Side-chain changes in a minibinder against a BPSL0067 family protein

The surface that this binder covers on its target, a BPSL0067 family protein from Betaproteobacteria, consists mainly of strands and neighbouring loops, where exposed hydrophobic side chains lie among polar groups. The binder is a helical miniprotein of 72 residues.

Target sequence: MVDANDAKKNVKDKIYVGESHECVAVVKYFAKAPQTIIWKKGARVKGNTDIRSGTAIATFDSRGKFHGHAAIYINQTPAGINVYDQWNGMDGNGVPLHLRTIPFRGYGYPSNDGDQFYVIE

Starting binder sequence: MTKKEVDELFRKIEKKAMLEFREEMLEIAEKKGYDDAEEYAKFQNTPEFKRAFAEFMRFLRRVRRELDKLIQ

In silico complex, binder last:
Amino acid sequence: MVDANDAKKNVKDKIYVGESHECVAVVKYFAKAPQTIIWKKGARVKGNTDIRSGTAIATFDSRGKFHGHAAIYINQTPAGINVYDQWNGMDGNGVPLHLRTIPFRGYGYPSNDGDQFYVIE
Amino acid sequence: MTKKEVDELFRKIEKKAMLEFREEMLEIAEKKGYDDAEEYAKFQNTPEFKRAFAEFMRFLRRVRRELDKLIQ
């Protein structure tokens, strides 16, 4: 379970969470996700109303291995998946923990296409 | 430009535009009292958000189409 007060405070204070500034650190911090090599592609997120807030989600390649992006699922609307997210950026282009919407659009880079997200199992 | 160069340029433009759109929408939502993640989903179901989102997505598609014209 994601501690909502912890997430809200880190977003307000613009603080990265976990052991690194990378996106995978968010799911390890909040969902206690294991090493990425053992992640398995679970249920598709789009249209799945059974997913609880705080569930770790990610994109996967054609072999079913983690590839691309990981985030903490909160909810979804027709616009996309609302997540807690972060990513590292060289030269200050990173974004610490924040709430954002990953749009449902069916194309493009995985971190920007909600259609490509699955529950991490 | 090569396809790879166009793809990379679009990713940079898209990333910045999505962050700016996000900040604008969250600011509006907060001012209207949608002040946490669950309430933000309610804001996203309003006509105001739906119109802004559709316009933003059309903008991104137009940018991509214009960049695709540069592929050799």

All structures here were modelled, so every effect on binding is a prediction rather than a measurement. Each step was made on the current lead, initially the starting binder, and compared with it.

Step 1 was E14L in helix 1, where the binder's Glu14 formed a salt bridge with target Arg105 and a hydrogen bond with target Asn112. Predicted affinity fell sharply, and the change was dropped. The variant could not be placed reliably on the target, probably because leucine can make neither polar interaction.

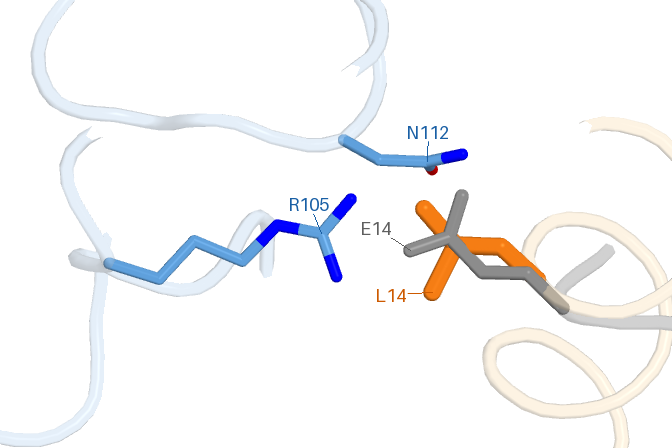
E14L laid onto the earlier pose, with the old side chain gray, the new one orange, and target Arg105 and Asn112 blue. Each close-up shows one of several predicted models, with close polar atoms joined by dashes; the text follows the consensus of the predictions, so the two can differ.

Step 2 combined A41F+L60W. The binder's Ala41 in helix 2 grazed target Asn75, Thr77 and Asn82, while its Leu60 in helix 3 just reached target Arg105. Computed binding went down steeply, and the starting binder remained the lead. No dependable binding mode emerged. One or both rings may have been too bulky, but their effects cannot be separated.

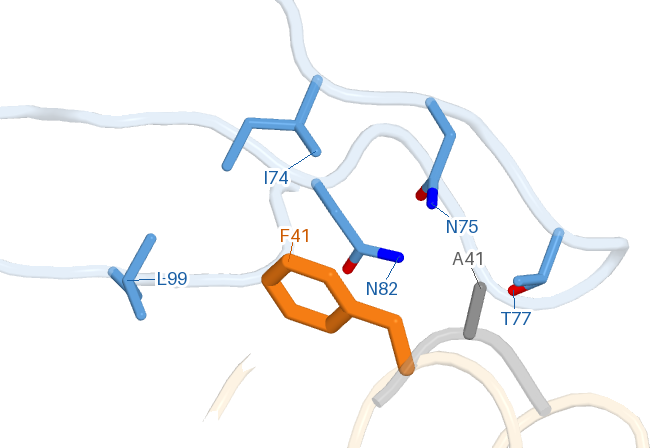
A41F beside target Asn75, Thr77 and Asn82.

In step 3, R11M replaced the binder's Arg11, which lay against target Tyr109 from helix 1. The change was predicted to be harmful and was not kept. Methionine still met Tyr109, but binder Met18 lost contact with target Asn112, and binder Phe53 with target Pro103. A small shift of the binder may be responsible, though the local contacts do not explain it.

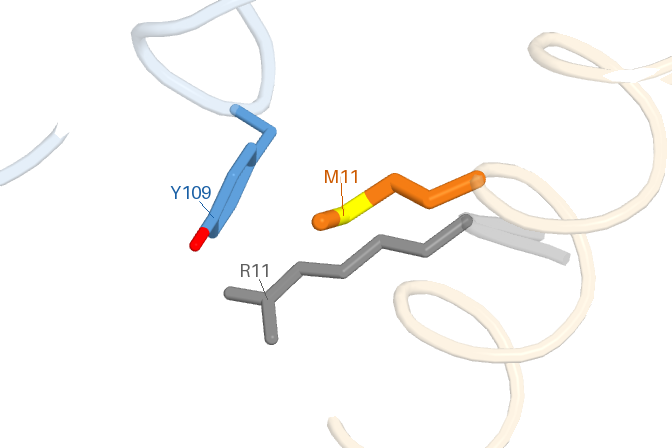
R11M next to target Tyr109.

Step 4, N45L, altered a helix 2 asparagine that only brushed target Thr77 and Pro78. The modelled interface improved, and this variant became the current lead. Leu45 rested against Thr77, suggesting that a nonpolar side chain makes better use of this patch, where the threonine offers a methyl group.

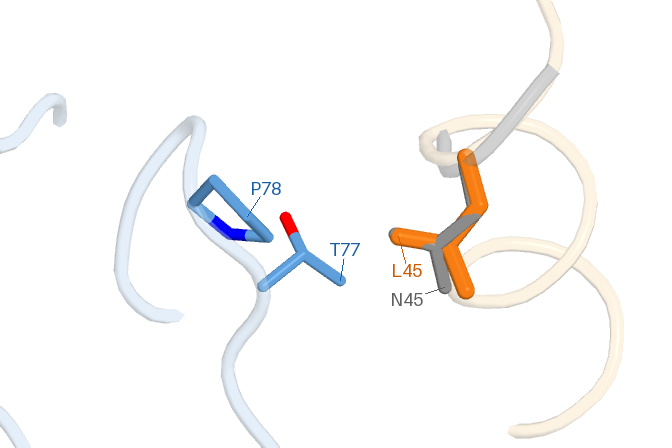
N45L with target Thr77 and Pro78.

Step 5 paired A37L+Y40W in helix 2. The binder's Ala37 touched target Leu99 and hydrogen-bonded through its backbone to target Asn75, while its Tyr40 lightly contacted target Asn82, Leu99 and Thr101. The pair was expected to reduce affinity greatly and was set aside. The binder's placement became uncertain. Both changes added bulk, so either could have held the helix away from the target's strands.

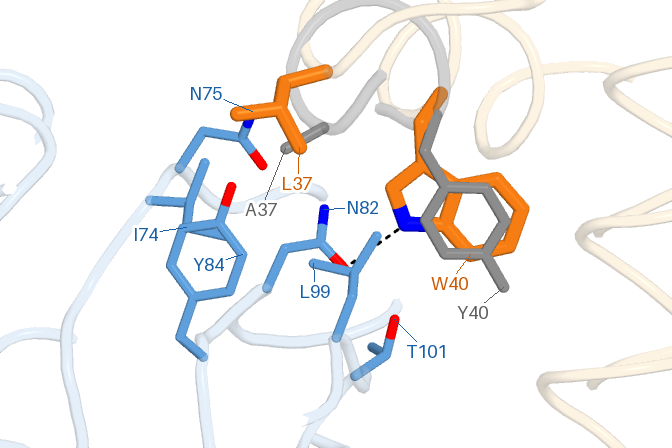
A37L+Y40W near target Asn75, Asn82, Leu99 and Thr101.

Step 6 changed that same lightly engaged tyrosine alone, with Y40Q. The modelled interface deteriorated badly, so Tyr40 stayed. There was no trustworthy complex to inspect, and the tyrosine's sparse contacts do not account for so large a loss. Its ring might support the binder's own fold.

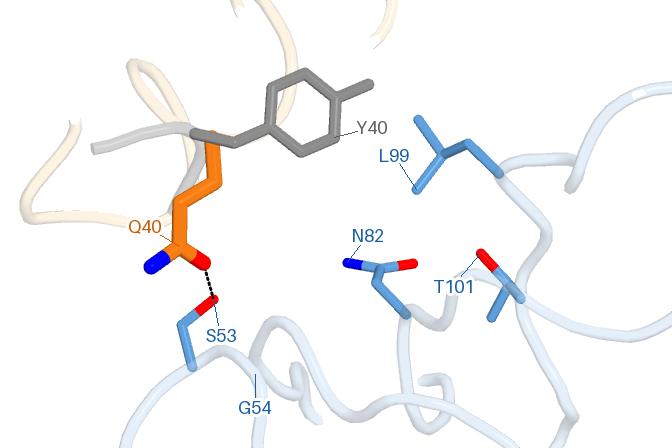
Y40Q with target Asn82, Leu99 and Thr101.

Step 7 was K15Q+L45F. The binder's Lys15 in helix 1 leaned on target Trp87, and its Leu45 on target Thr77. Predicted affinity rose, and both changes entered the current lead. Gln15 kept the Trp87 contact and added a hydrogen bond to target Asn112, while Phe45 covered target Pro78 as well as Thr77. Aromatic rings often sit well against proline, but either change could have supplied the gain.

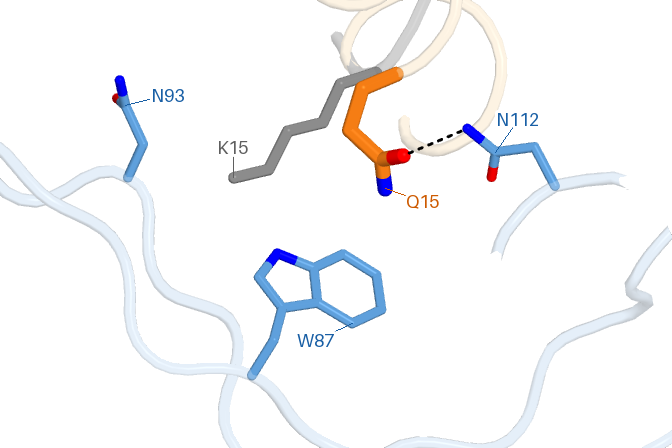
K15Q among target Trp87, Asn93 and Asn112.

In step 8, Q15D put an acid in place of the glutamine that touched target Trp87 and Asn112. Computed binding was about the same, and the lead kept Gln15. Aspartate held the hydrogen bond to Asn112 but left Trp87, and binder Arg22 lost its packing against target Leu99. The contact between position 15 and Trp87 therefore seems dispensable.

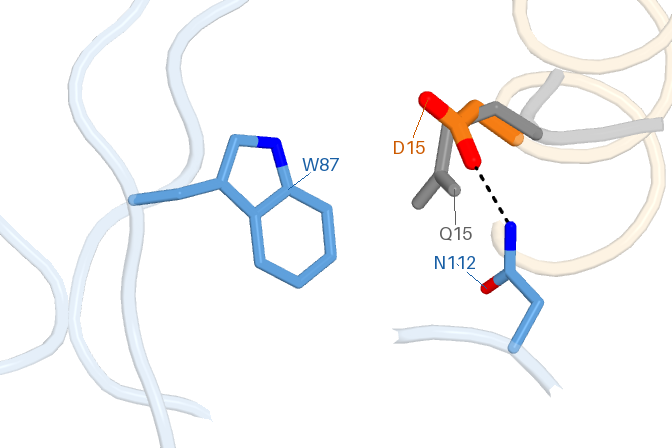
Q15D with target Trp87 and Asn112.

Step 9, R22I, replaced a helix 1 arginine that ran along target His98, Leu99 and Arg100 and hydrogen-bonded to the Leu99 backbone. This was predicted to be very harmful and was discarded. The variant had no well-defined position on the target. An isoleucine side chain cannot form hydrogen bonds, so it may have left that backbone without a partner.

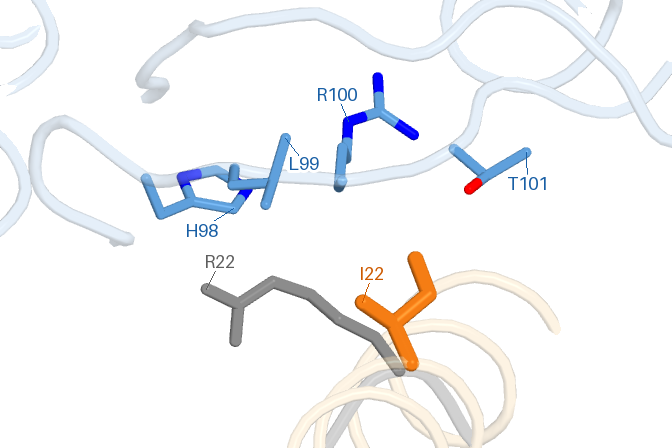
R22I beside target His98, Leu99, Arg100 and Thr101.

Step 10 returned to the binder's Arg11, the neighbour of target Tyr109, with R11I. Predicted affinity hardly moved, and arginine was retained. Isoleucine also lay against the tyrosine ring, so a positive charge appears unnecessary here. Why methionine fared worse with the same partner is unclear.

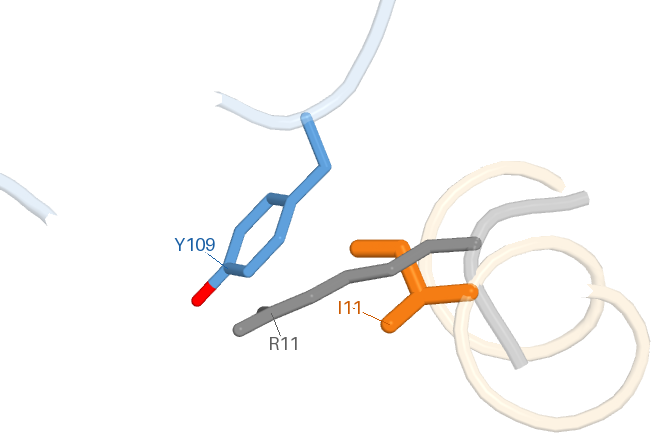
R11I next to target Tyr109.

Step 11 joined D36Q+A41Y. The binder's loop residue Asp36 barely reached target Lys8, and its Ala41 skimmed target Asn75, Thr77 and Asn82. Computed binding went far down, and neither change was kept. The complex could not be modelled with confidence. Both variants with a ring at position 41 had now fared badly, which hints at limited room, although each carried a second change.

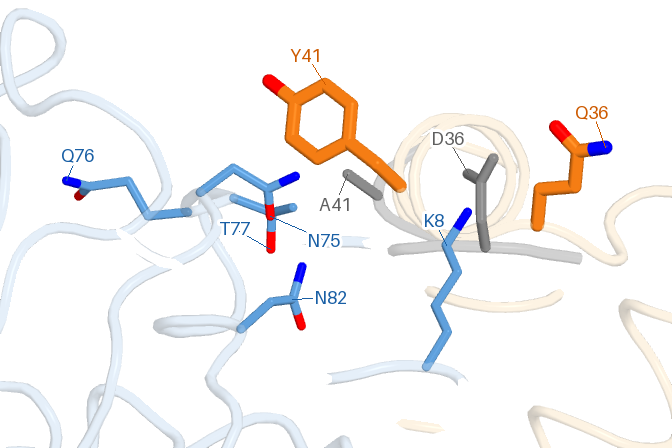
D36Q+A41Y with target Lys8, Asn75, Thr77 and Asn82.

Step 12 was E8S, at a helix 1 glutamate with no lasting target contact. The change was predicted to be harmless but offered no clear gain, so the lead stood. Serine made no consistent contact either, as would fit a position outside the interface.

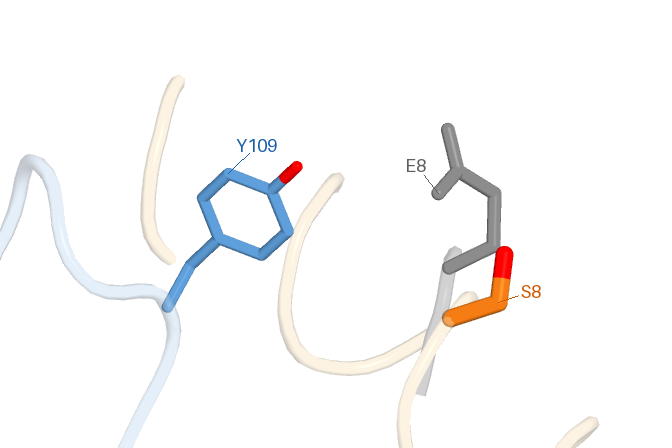
E8S shown with target Tyr109.

In step 13, R22N replaced the binder arginine lying along target His98, Leu99 and Arg100 and bonded to the Leu99 backbone. It was expected to enhance affinity and became part of the current lead. Asn22 hydrogen-bonded to the backbone of both target Leu99 and Thr101 while still touching Arg100. Taken with the isoleucine result, this suggests that backbone hydrogen bonding matters more here than length or charge. An amide suits that role because it can both donate and accept.

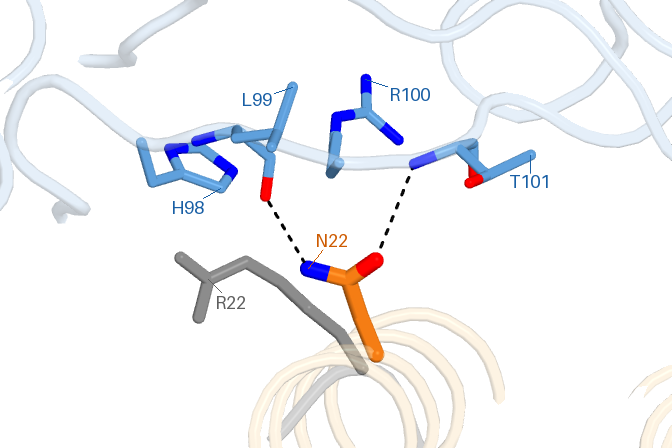
R22N beside target His98, Leu99, Arg100 and Thr101.

Step 14, F10Y, added a hydroxyl to a helix 1 phenylalanine that had no stable contact with the target. Computed binding stayed roughly level, and the change was not carried forward. Tyr10 only grazed target Arg105, probably too lightly to matter.

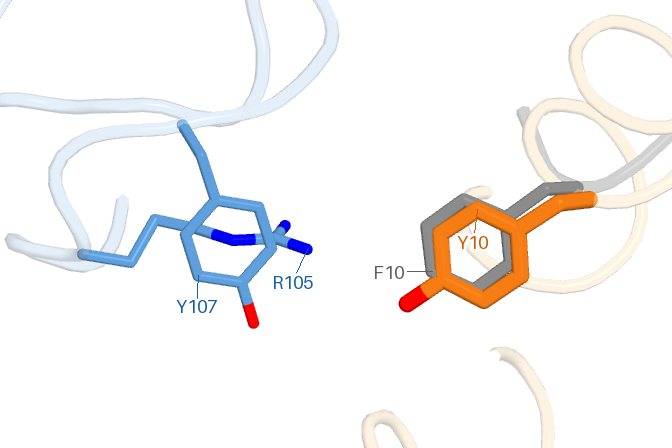
F10Y with target Arg105 and Tyr107.

Step 15 was F45W+F49L. The binder's Phe45 covered target Thr77 and Pro78, and its Phe49 in helix 3 sat on target Ala79. Predicted affinity fell heavily, so both phenylalanines stayed. No reliable bound arrangement was found. Tryptophan may have been too large for its site, leucine may have covered Ala79 poorly, or both.

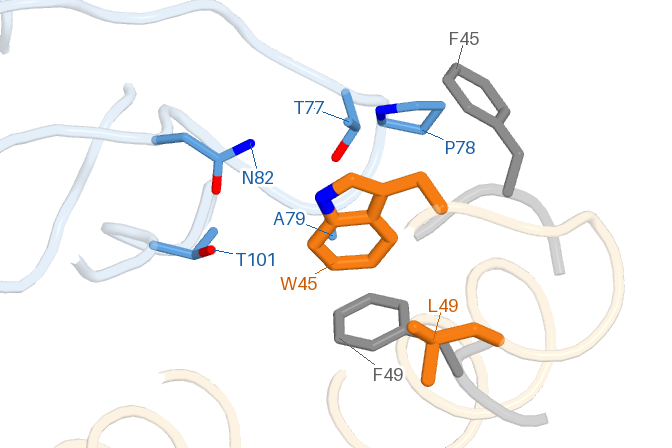
F45W+F49L near target Thr77, Pro78 and Ala79.

Step 16 combined M18F+F45L. The binder's Met18 in helix 1 contacted target Pro103 and Asn112, while its Phe45 lay over target Thr77 and Pro78. The modelled interface neither clearly improved nor deteriorated, leaving the lead unchanged. Phe18 met target Pro103 and Arg105, and Leu45 held only Thr77. Binder Glu14 gained a hydrogen bond and packing with target Tyr107, and binder Gln15 reached target Tyr109, but binder Phe53 and Met57 both left Pro103. These gains and losses may have cancelled out.

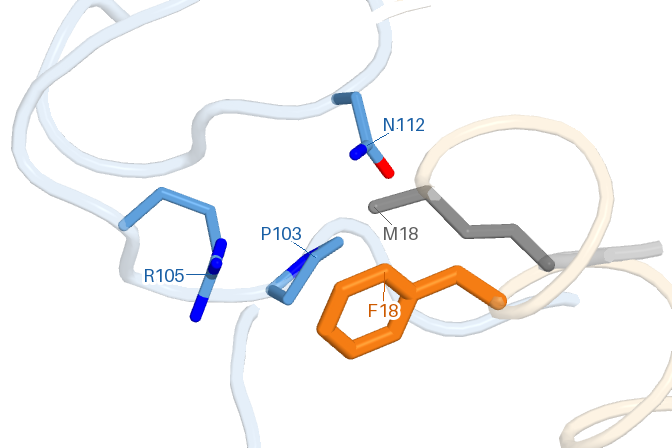
M18F beside target Pro103, Arg105 and Asn112.

The best design overall was the lead from step 13. It differed from the starting binder by K15Q+R22N+N45F, had far better predicted binding, and formed a confidently modelled interface.

Final binder sequence: MTKKEVDELFRKIEQKAMLEFNEEMLEIAEKKGYDDAEEYAKFQFTPEFKRAFAEFMRFLRRVRRELDKLIQ

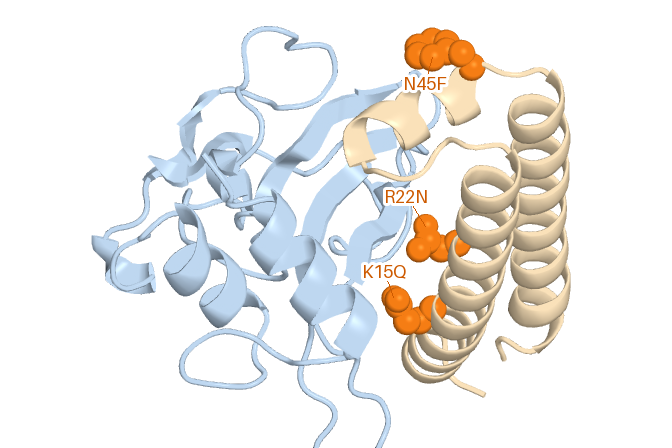
The whole final complex, with the target pale blue, the binder pale orange and the side chains that differ from the start as orange spheres.

Against this target, the predictions favor precise polar contacts set among hydrophobic ones. On binder helix 1, that means glutamate at position 14 for target Arg105 and Asn112, and a hydrogen-bonding side chain at 22, preferably asparagine, for the backbone of target Leu99 and Thr101. Binder positions 11 and 15 allowed some variety, and the changes at 8 and 10 mattered little. Nonpolar cover came from binder Met18 on target Pro103, Leu19 on target Trp87 and Val95, and Leu26 on target Leu99.

On binder helices 2 and 3, the predictions favor phenylalanine or leucine at 45 against target Thr77, and keeping Tyr40 and probably Phe49. Binder Gln44 hydrogen-bonded to target Thr77, Asn82 and Thr101, and binder Phe53 and Met57 covered target Pro103, though these positions were never varied. The models argue against aliphatic replacements at binder positions 14 and 22, methionine at 11 and glutamine at 40. With less certainty, because the changes came in pairs, they also discourage added bulk at 37 and 41 and tryptophan at 45.